The target is the sulfur carrier subunit of molybdopterin synthase, an enzyme of molybdenum cofactor biosynthesis.

Target sequence: MTTDNTIVVKFFARLREELDTATLEIEAEPGLTAGRLLQDLAAKGGNWAQLDGAQPVMIAVNQVMTKPEKELQAGDEVAFFPPVTGG

The binder is a 122-residue nanobody, starting from this sequence: EVQLVESGGGVVQPGGSLRLSCAASGFTISGYNMYWYRQAAGIERELIASIYYGGRTEYVDSVKGRFTISRDNSENTMYLQMNSLRAEDTGLYYCAARVALRPAGRPPPEYWGQGTLVTVSS

Predicted structure:
């Protein structure tokens, strides 16, 4: 087993609270994008479905604001959070 | 109780084909990434094929174009179709499963089968 093929996924603010989840890990796969990962998580249902709802979800990869088309790599840290409301 | 049970191994001539099965019980494979490994005598296990929970597949170069990994979630079973077999493909073939999404900070839950022997010889 290797942890070097891992993407760390973090949730902040309202998302962290409503999903009752701060951090998850997922094994990297070829071609996985931040947007596809978000859709995969939304498919869990329940409160997770808000990740594919009308309200936007902000994405950062390795602390850089990122578009959903960004391809993820092993070792990346992906953060999901609601839009910033002035700090 | 969680189990993975491989089957379908056997003796085959070079150029032949075999289809391996990995039947799961005690958990539902749909939330897991699934893998085939092989182990030749005296060598550590080698990952040879992966199928991710979303359906994407990945192969090592030595088997690309000859082996096909697949899964049937309704039968709770993963497969490996092996074509154009070579003597170098001889070994024990293991299936493994790792949960696709997990809490951070712990190794992912991981399950292994006991292996099925494939022998490619003239």
């Amino acid at each position: 087993m290797t942890t070097d093929n891992t993407i760390v996924v973090k949730f902040f603010a309202r998302l962290r609270e409503e999903l009752d989840t701060a951090t998850l890990e997922i094994e990297a796969e070829p071609g996985l994008t931040a947007g596809r990962l978000l859709q995969d998580l939304a498919a869990k249902g329940g409160n997770w479905a808000q990740l594919d709802g009308a309200q936007p979800v902000m994405i950062a990869v390795n602390q850089v604001m990122t578009k959903p088309e960004k391809e993820l790599q092993a070792g990346d840290e992906v953060a999901f959070f609601p839009p910033v409301t002035g700090g | 109780e969680v189990q993975l049970v491989e089957s379908g191994g056997g003796v085959v001539q070079p150029g032949g084909s075999l289809r391996l099965s990995c039947a799961a019980s005690g958990f539902t494979i749909s939330g897991y990434n699934m893998y085939w490994y092989r182990q030749a005598a005296g060598i550590e296990r080698e990952l040879i094929a992966s199928i991710y929970y979303g359906g994407r597949t990945e192969y090592v170069d030595s088997v690309k174009g000859r082996f096909t990994i697949s899964r049937d979630n309704s039968e709770n079973t993963m497969y490996l179709q092996m074509n154009s077999l070579r003597a170098e493909d001889t070994g024990l073939y293991y299936c493994a499963a790792r949960v696709a999404l997990r809490p951070a900070g712990r190794p992912p839950p991981e399950y292994w089968g006991q292996g099925t022997l494939v022998t490619v010889s003239s």

The site on the target centers on a strand from Thr23 to Glu27, where the hydrophobic Leu24 and Ile26 alternate with the acidic Glu25 and Glu27. Nearby lie a loop carrying Glu29 and Pro30, and a helix carrying Leu37, Asp40 and Leu41.

The binder lays CDR3 along the strand, while CDR2 meets the loop and helix. Numbering is sequential along each chain and follows no antibody scheme. All structures and outcomes here come from computation, not from experiments.

## Trial 1: Y52F and E110R

With Y52F and E110R in place, the binder is predicted to underperform the starting design, our current lead. The binder's Tyr52 rests against the target's Glu29 and Pro30, while its Glu110 has no steady partner. The variant removes a hydroxyl and reverses a charge, but it cannot be placed reliably on the target, so the cause is unclear.

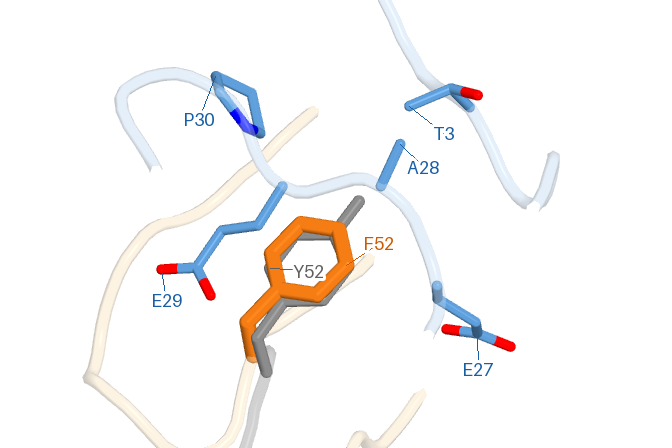
Y52F, with the old side chain in gray, the new in orange, and target residues including Glu27, Glu29 and Pro30 in blue. Here and below, any dashes link polar atoms that lie close in one sampled model; the discussion ignores those that don't recur across predictions.

## Trial 2: L101N

In the L101N variant, predicted recognition of the target is poorer than in the current lead. Binder Leu101 nestles against target Ile26 and Leu41. The variant has no dependable binding geometry, plausibly because a polar amide gives up water without finding hydrogen-bond partners among these hydrophobic side chains.

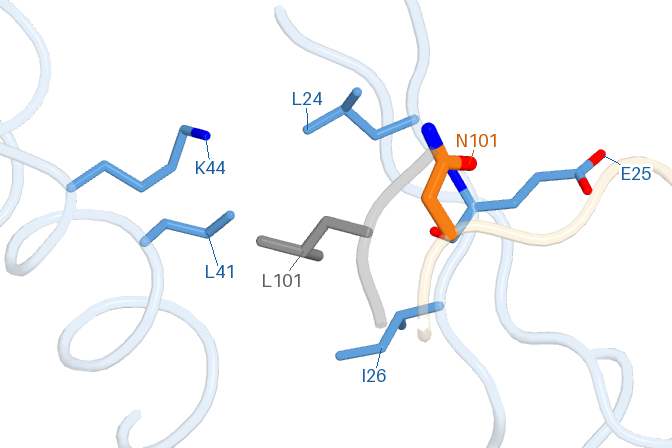
L101N, overlaid on the earlier design's pose, near target Leu24, Ile26 and Leu41.

## Trial 3: R98I and A100Q

Applied to the current lead, R98I and A100Q are predicted to be detrimental to binding. Binder Arg98 forms a salt bridge with target Glu27, and binder Ala100 only grazes the strand. Isoleucine cannot keep that bridge, and glutamine may crowd the strand, though the variant's placement is too uncertain to confirm either explanation.

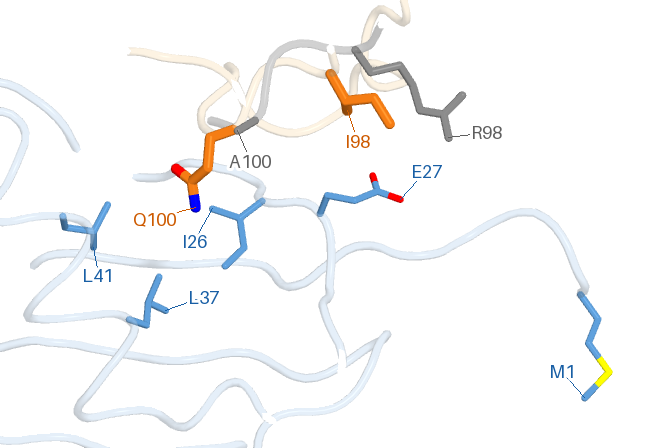
R98I and A100Q near target Met1, Ile26 and Glu27.

## Trial 4: L101F and P109I

The expected effect of L101F and P109I is that binding gets stronger. Where leucine reaches target Ile26 and Leu41, the binder's Phe101 also reaches Leu24 and Leu37. Binder position 109 makes no lasting contact before or after. The larger ring may fill the hydrophobic patch between strand and helix better, although its effect is not isolated. Both mutations enter the current lead.

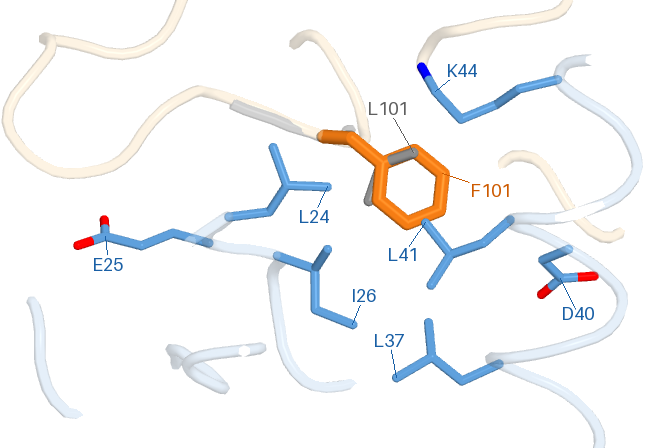
L101F among target Leu24, Ile26, Leu37 and Leu41.

## Trial 5: F101W and R102E

Grafting F101W and R102E onto the current lead greatly loosens its predicted grip. In the lead, Phe101 occupies the hydrophobic patch and Arg102 forms a salt bridge with target Glu25. Tryptophan may be too bulky for the patch, and glutamate may repel Glu25. No reliable arrangement emerges for the variant, so both ideas remain inferences.

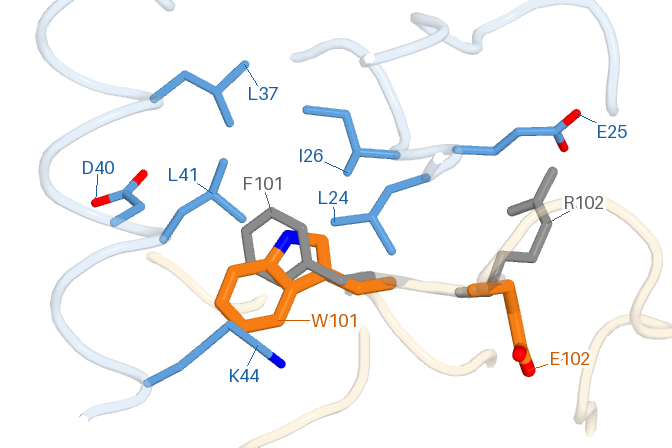
F101W and R102E near target Glu25, Ile26 and Leu41.

## Trial 6: E58Y

With E58Y, predicted binding goes up sharply, and this variant becomes the current lead. Both side chains touch target Pro30, but an aromatic face generally suits a proline ring better. Removing a negative charge may also help against this acidic site. Elsewhere, binder Phe101 trades target Leu37 for Asp40 and Lys44, and binder Tyr53 loses a hydrogen bond to Asp40.

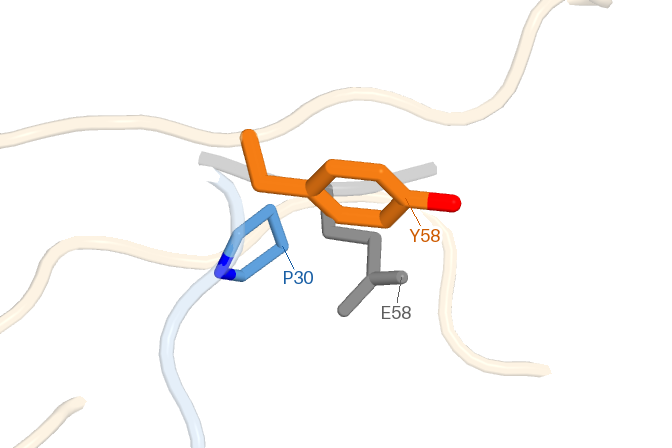
E58Y beside target Pro30.

## Trial 7: V99I and R102W

With V99I and R102W in place, the binder is predicted to outperform the current lead. Binder position 99 has no steady partner either way. Trp102 gives up arginine's salt bridge to target Glu25 and hydrogen bond to Thr6, but keeps the backbone pairing with Glu25 and lies across Thr6, Glu25 and Ile26. Broad packing may outweigh an exposed charge pair.

The binder's Tyr35 and Tyr37 also pick up target Met1, and its Tyr52 gains a hydrogen bond to target Glu27. Both mutations are carried forward.

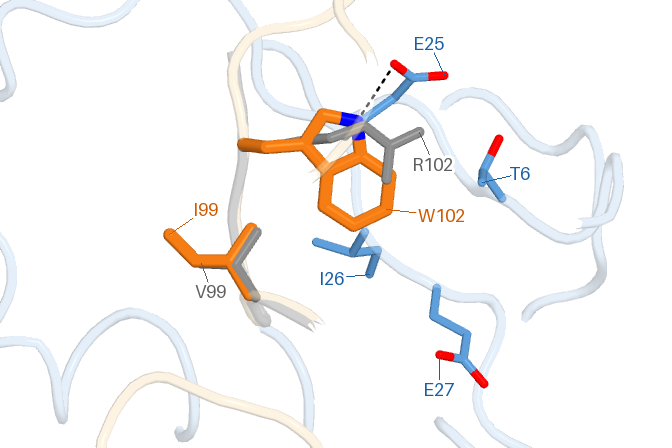
V99I and R102W with target Thr6, Glu25, Ile26 and Glu27.

## Trial 8: N33K and Y35W

In the variant with N33K and Y35W, modelled recognition is poorer than in the current lead. Binder Asn33 only brushes target Glu27, whereas lysine forms a salt bridge with it. However, binder Tyr35 hydrogen-bonds to Glu27 and touches target Met1, and tryptophan keeps neither contact. Binder Tyr37, Tyr52 and Tyr58 lose contacts too. The new bridge apparently cannot repay these losses.

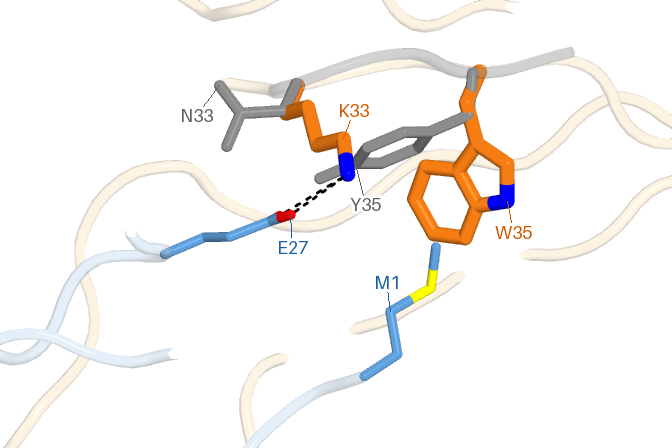
N33K and Y35W near target Met1 and Glu27.

## Trial 9: Y53F and R106H

Applied together, Y53F and R106H are predicted to be roughly neutral, so the current lead stays. Binder Tyr53 now hydrogen-bonds to the target backbone at Asp40 and Lys44. Phenylalanine loses those bonds but still leans on Asp40 and Ala43, suggesting that the ring matters more than the hydroxyl. Binder residue 106 merely skims target Glu25 in either form.

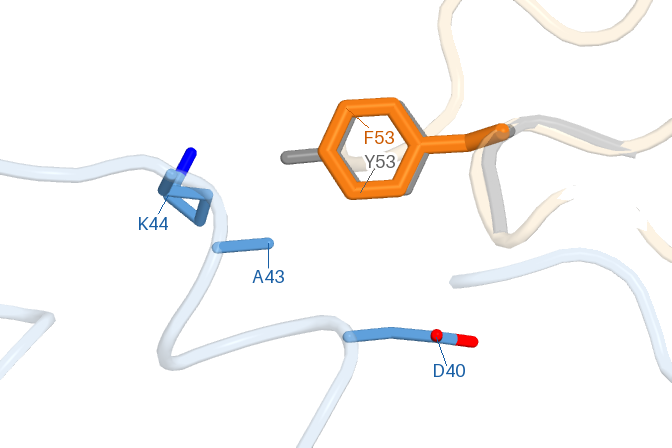
Y53F beside target Asp40, Ala43 and Lys44.

## Trial 10: Y53R and G105R

The expected effect of Y53R and G105R is weaker binding than in the current lead. Binder Arg53 keeps a hydrogen bond to the backbone of target Asp40, but loses the one to Lys44, along with tyrosine's packing. Binder residue 105 still bonds to target Glu25 through its backbone. The missing ring is a plausible cause, though G105R may contribute.

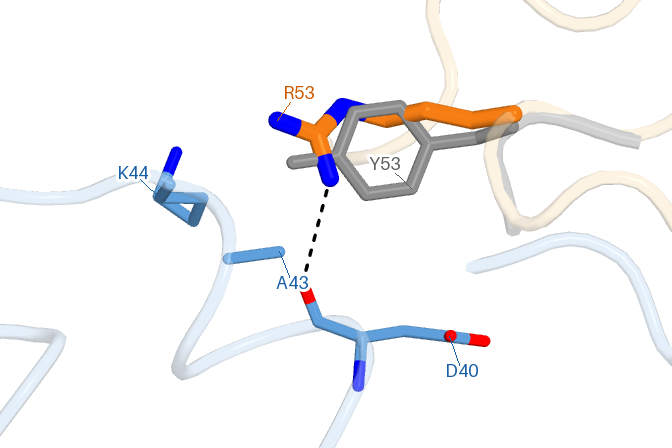
Y53R beside target Asp40, Ala43 and Lys44.

## Trial 11: Y58E and W102R

With Y58E and W102R, computed binding falls far below that of the current lead. Both restore starting residues. Binder Glu58 still touches target Pro30, and binder Arg102 regains the Glu25 salt bridge while losing tryptophan's packing against target Thr6 and Ile26. This fits a preference for aromatic surfaces at these positions, without separating their contributions.

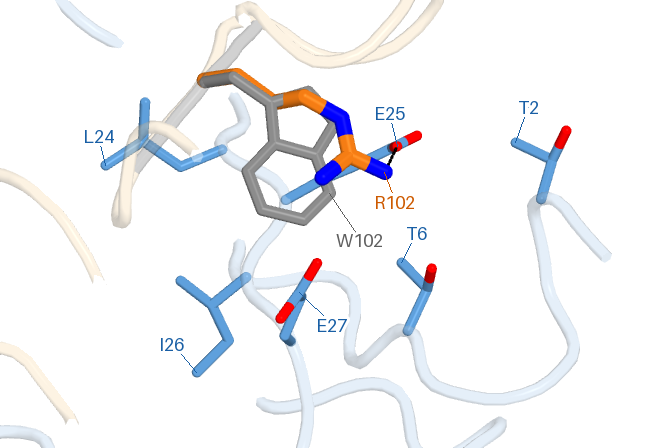
W102R near target Thr6, Glu25 and Ile26.

## Trial 12: Y53H and W102R

With Y53H and W102R in place, the binder is predicted to underperform the current lead by a wide margin. Of tyrosine's contacts, binder His53 retains only the packing against target Asp40. Binder Arg102 makes polar contacts with target Thr6 and Glu25 but leaves Ile26. Reduced coverage of both helix and strand may explain the drop.

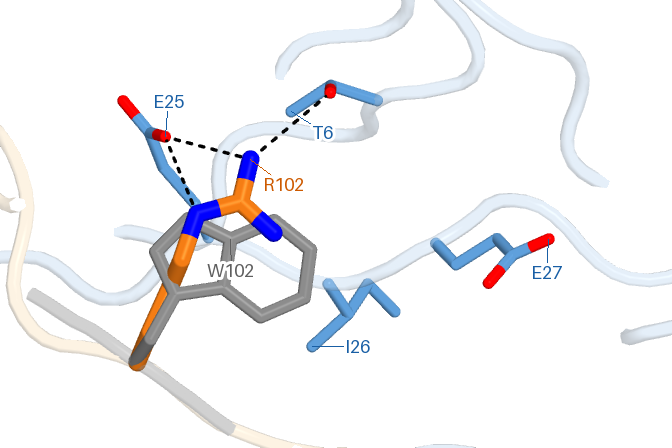
W102R with target Thr6, Glu25, Ile26 and Glu27.

## Trial 13: Y53P

In the Y53P variant, predicted recognition is poorer than in the current lead. Proline keeps none of tyrosine's contacts with the target helix, and the binder's Tyr35 and Tyr37 let go of target Met1. This single mutation shows that position 53 matters in the model, perhaps through packing, or because proline constrains the CDR2 backbone.

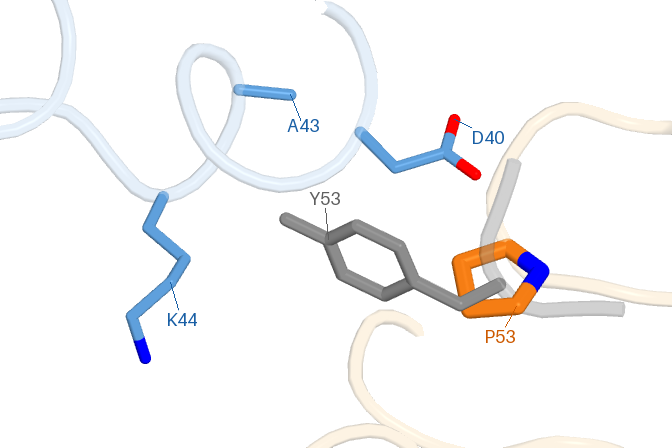
Y53P with target Asp40, Ala43 and Lys44.

## Trial 14: Y53E and W102K

Applied to the current lead, Y53E and W102K are predicted to hurt binding. Binder Glu53 replaces a packed ring with a negative charge near target Asp40, which probably repels it. Binder Lys102 keeps the backbone pairing and adds a salt bridge with target Glu25, but loses Thr6 and Ile26. New CDR3 contacts with target Thr23 and Leu24 seem insufficient to compensate.

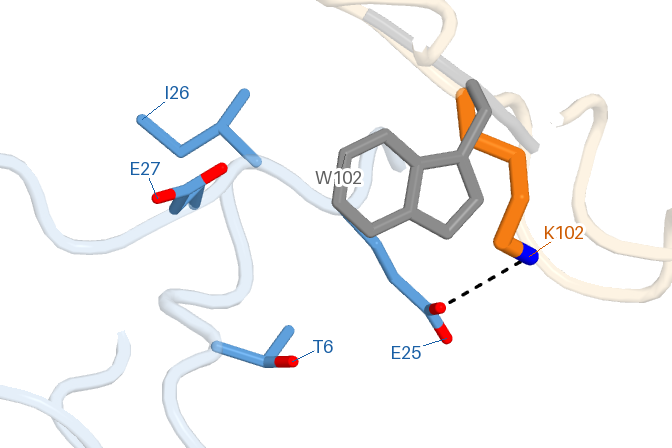
W102K near target Thr6, Glu25 and Ile26.

## Trial 15: Y58G

The expected effect of Y58G is that binding gets weaker than in the current lead. Glycine has no side chain to set against target Pro30, and binder Tyr52 also loses its hydrogen bond to target Glu27. Together with trial 6, this suggests that tyrosine contributes through its own packing, beyond simply replacing an acid.

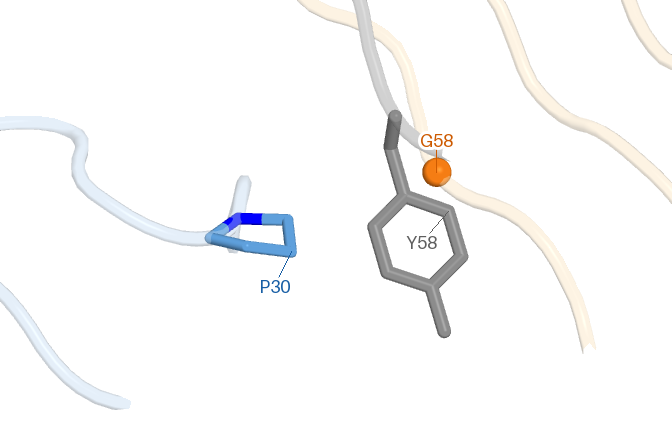
Y58G beside target Pro30.

## Trial 16: Y52F and F101I

Grafting Y52F and F101I onto the current lead greatly loosens its modelled grip. Binder Phe52 still rests on target Glu29 and Pro30 but lacks the hydroxyl that bonds to Glu27. Binder Ile101 keeps target Leu24, Ile26 and Leu41 but no longer reaches Asp40 or Lys44. Either loss could matter, despite a new backbone hydrogen bond between binder Ala100 and target Glu27.

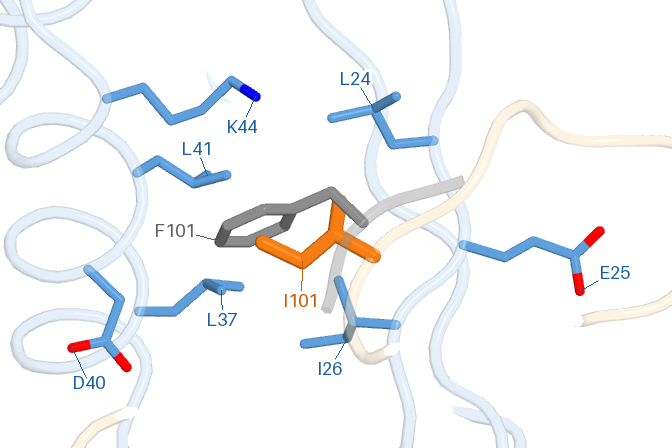
F101I among target Leu24, Ile26, Asp40, Leu41 and Lys44.

## The resulting design

The best design comes from trial 7. It carries E58Y, V99I, L101F, R102W and P109I, and is predicted to bind far better than the start, with a confidently modelled interface.

Final sequence: EVQLVESGGGVVQPGGSLRLSCAASGFTISGYNMYWYRQAAGIERELIASIYYGGRTYYVDSVKGRFTISRDNSENTMYLQMNSLRAEDTGLYYCAARIAFWPAGRPPIEYWGQGTLVTVSS

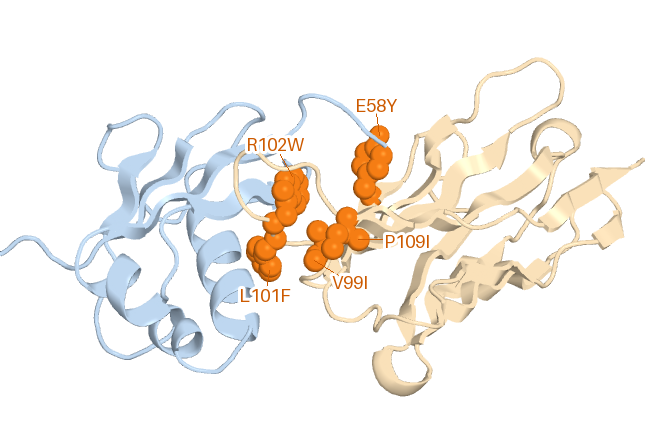
The whole final complex, with the target in pale blue, the binder in pale orange and the mutated side chains as orange spheres.

Although this site is acidic, the predictions favor aromatic packing over added positive charge. They favor phenylalanine at binder position 101, between the target's strand and helix; tryptophan at 102, across the strand; and tyrosine at 58, against target Pro30. At binder position 53, either tyrosine or phenylalanine appears to suit the helix. The gain is isolated only for Tyr58, since Phe101 and Trp102 arrive with Ile109 and Ile99, which make no steady contacts.

The predictions also favor keeping the binder's Tyr35, Tyr52 and Arg98 as polar partners for target Glu27, along with the CDR3 backbone bonds to target Glu25. Often on the evidence of paired mutations, they argue against asparagine, isoleucine or tryptophan at binder position 101, charged residues at 53 or 102, proline or histidine at 53, and glutamate or glycine at 58.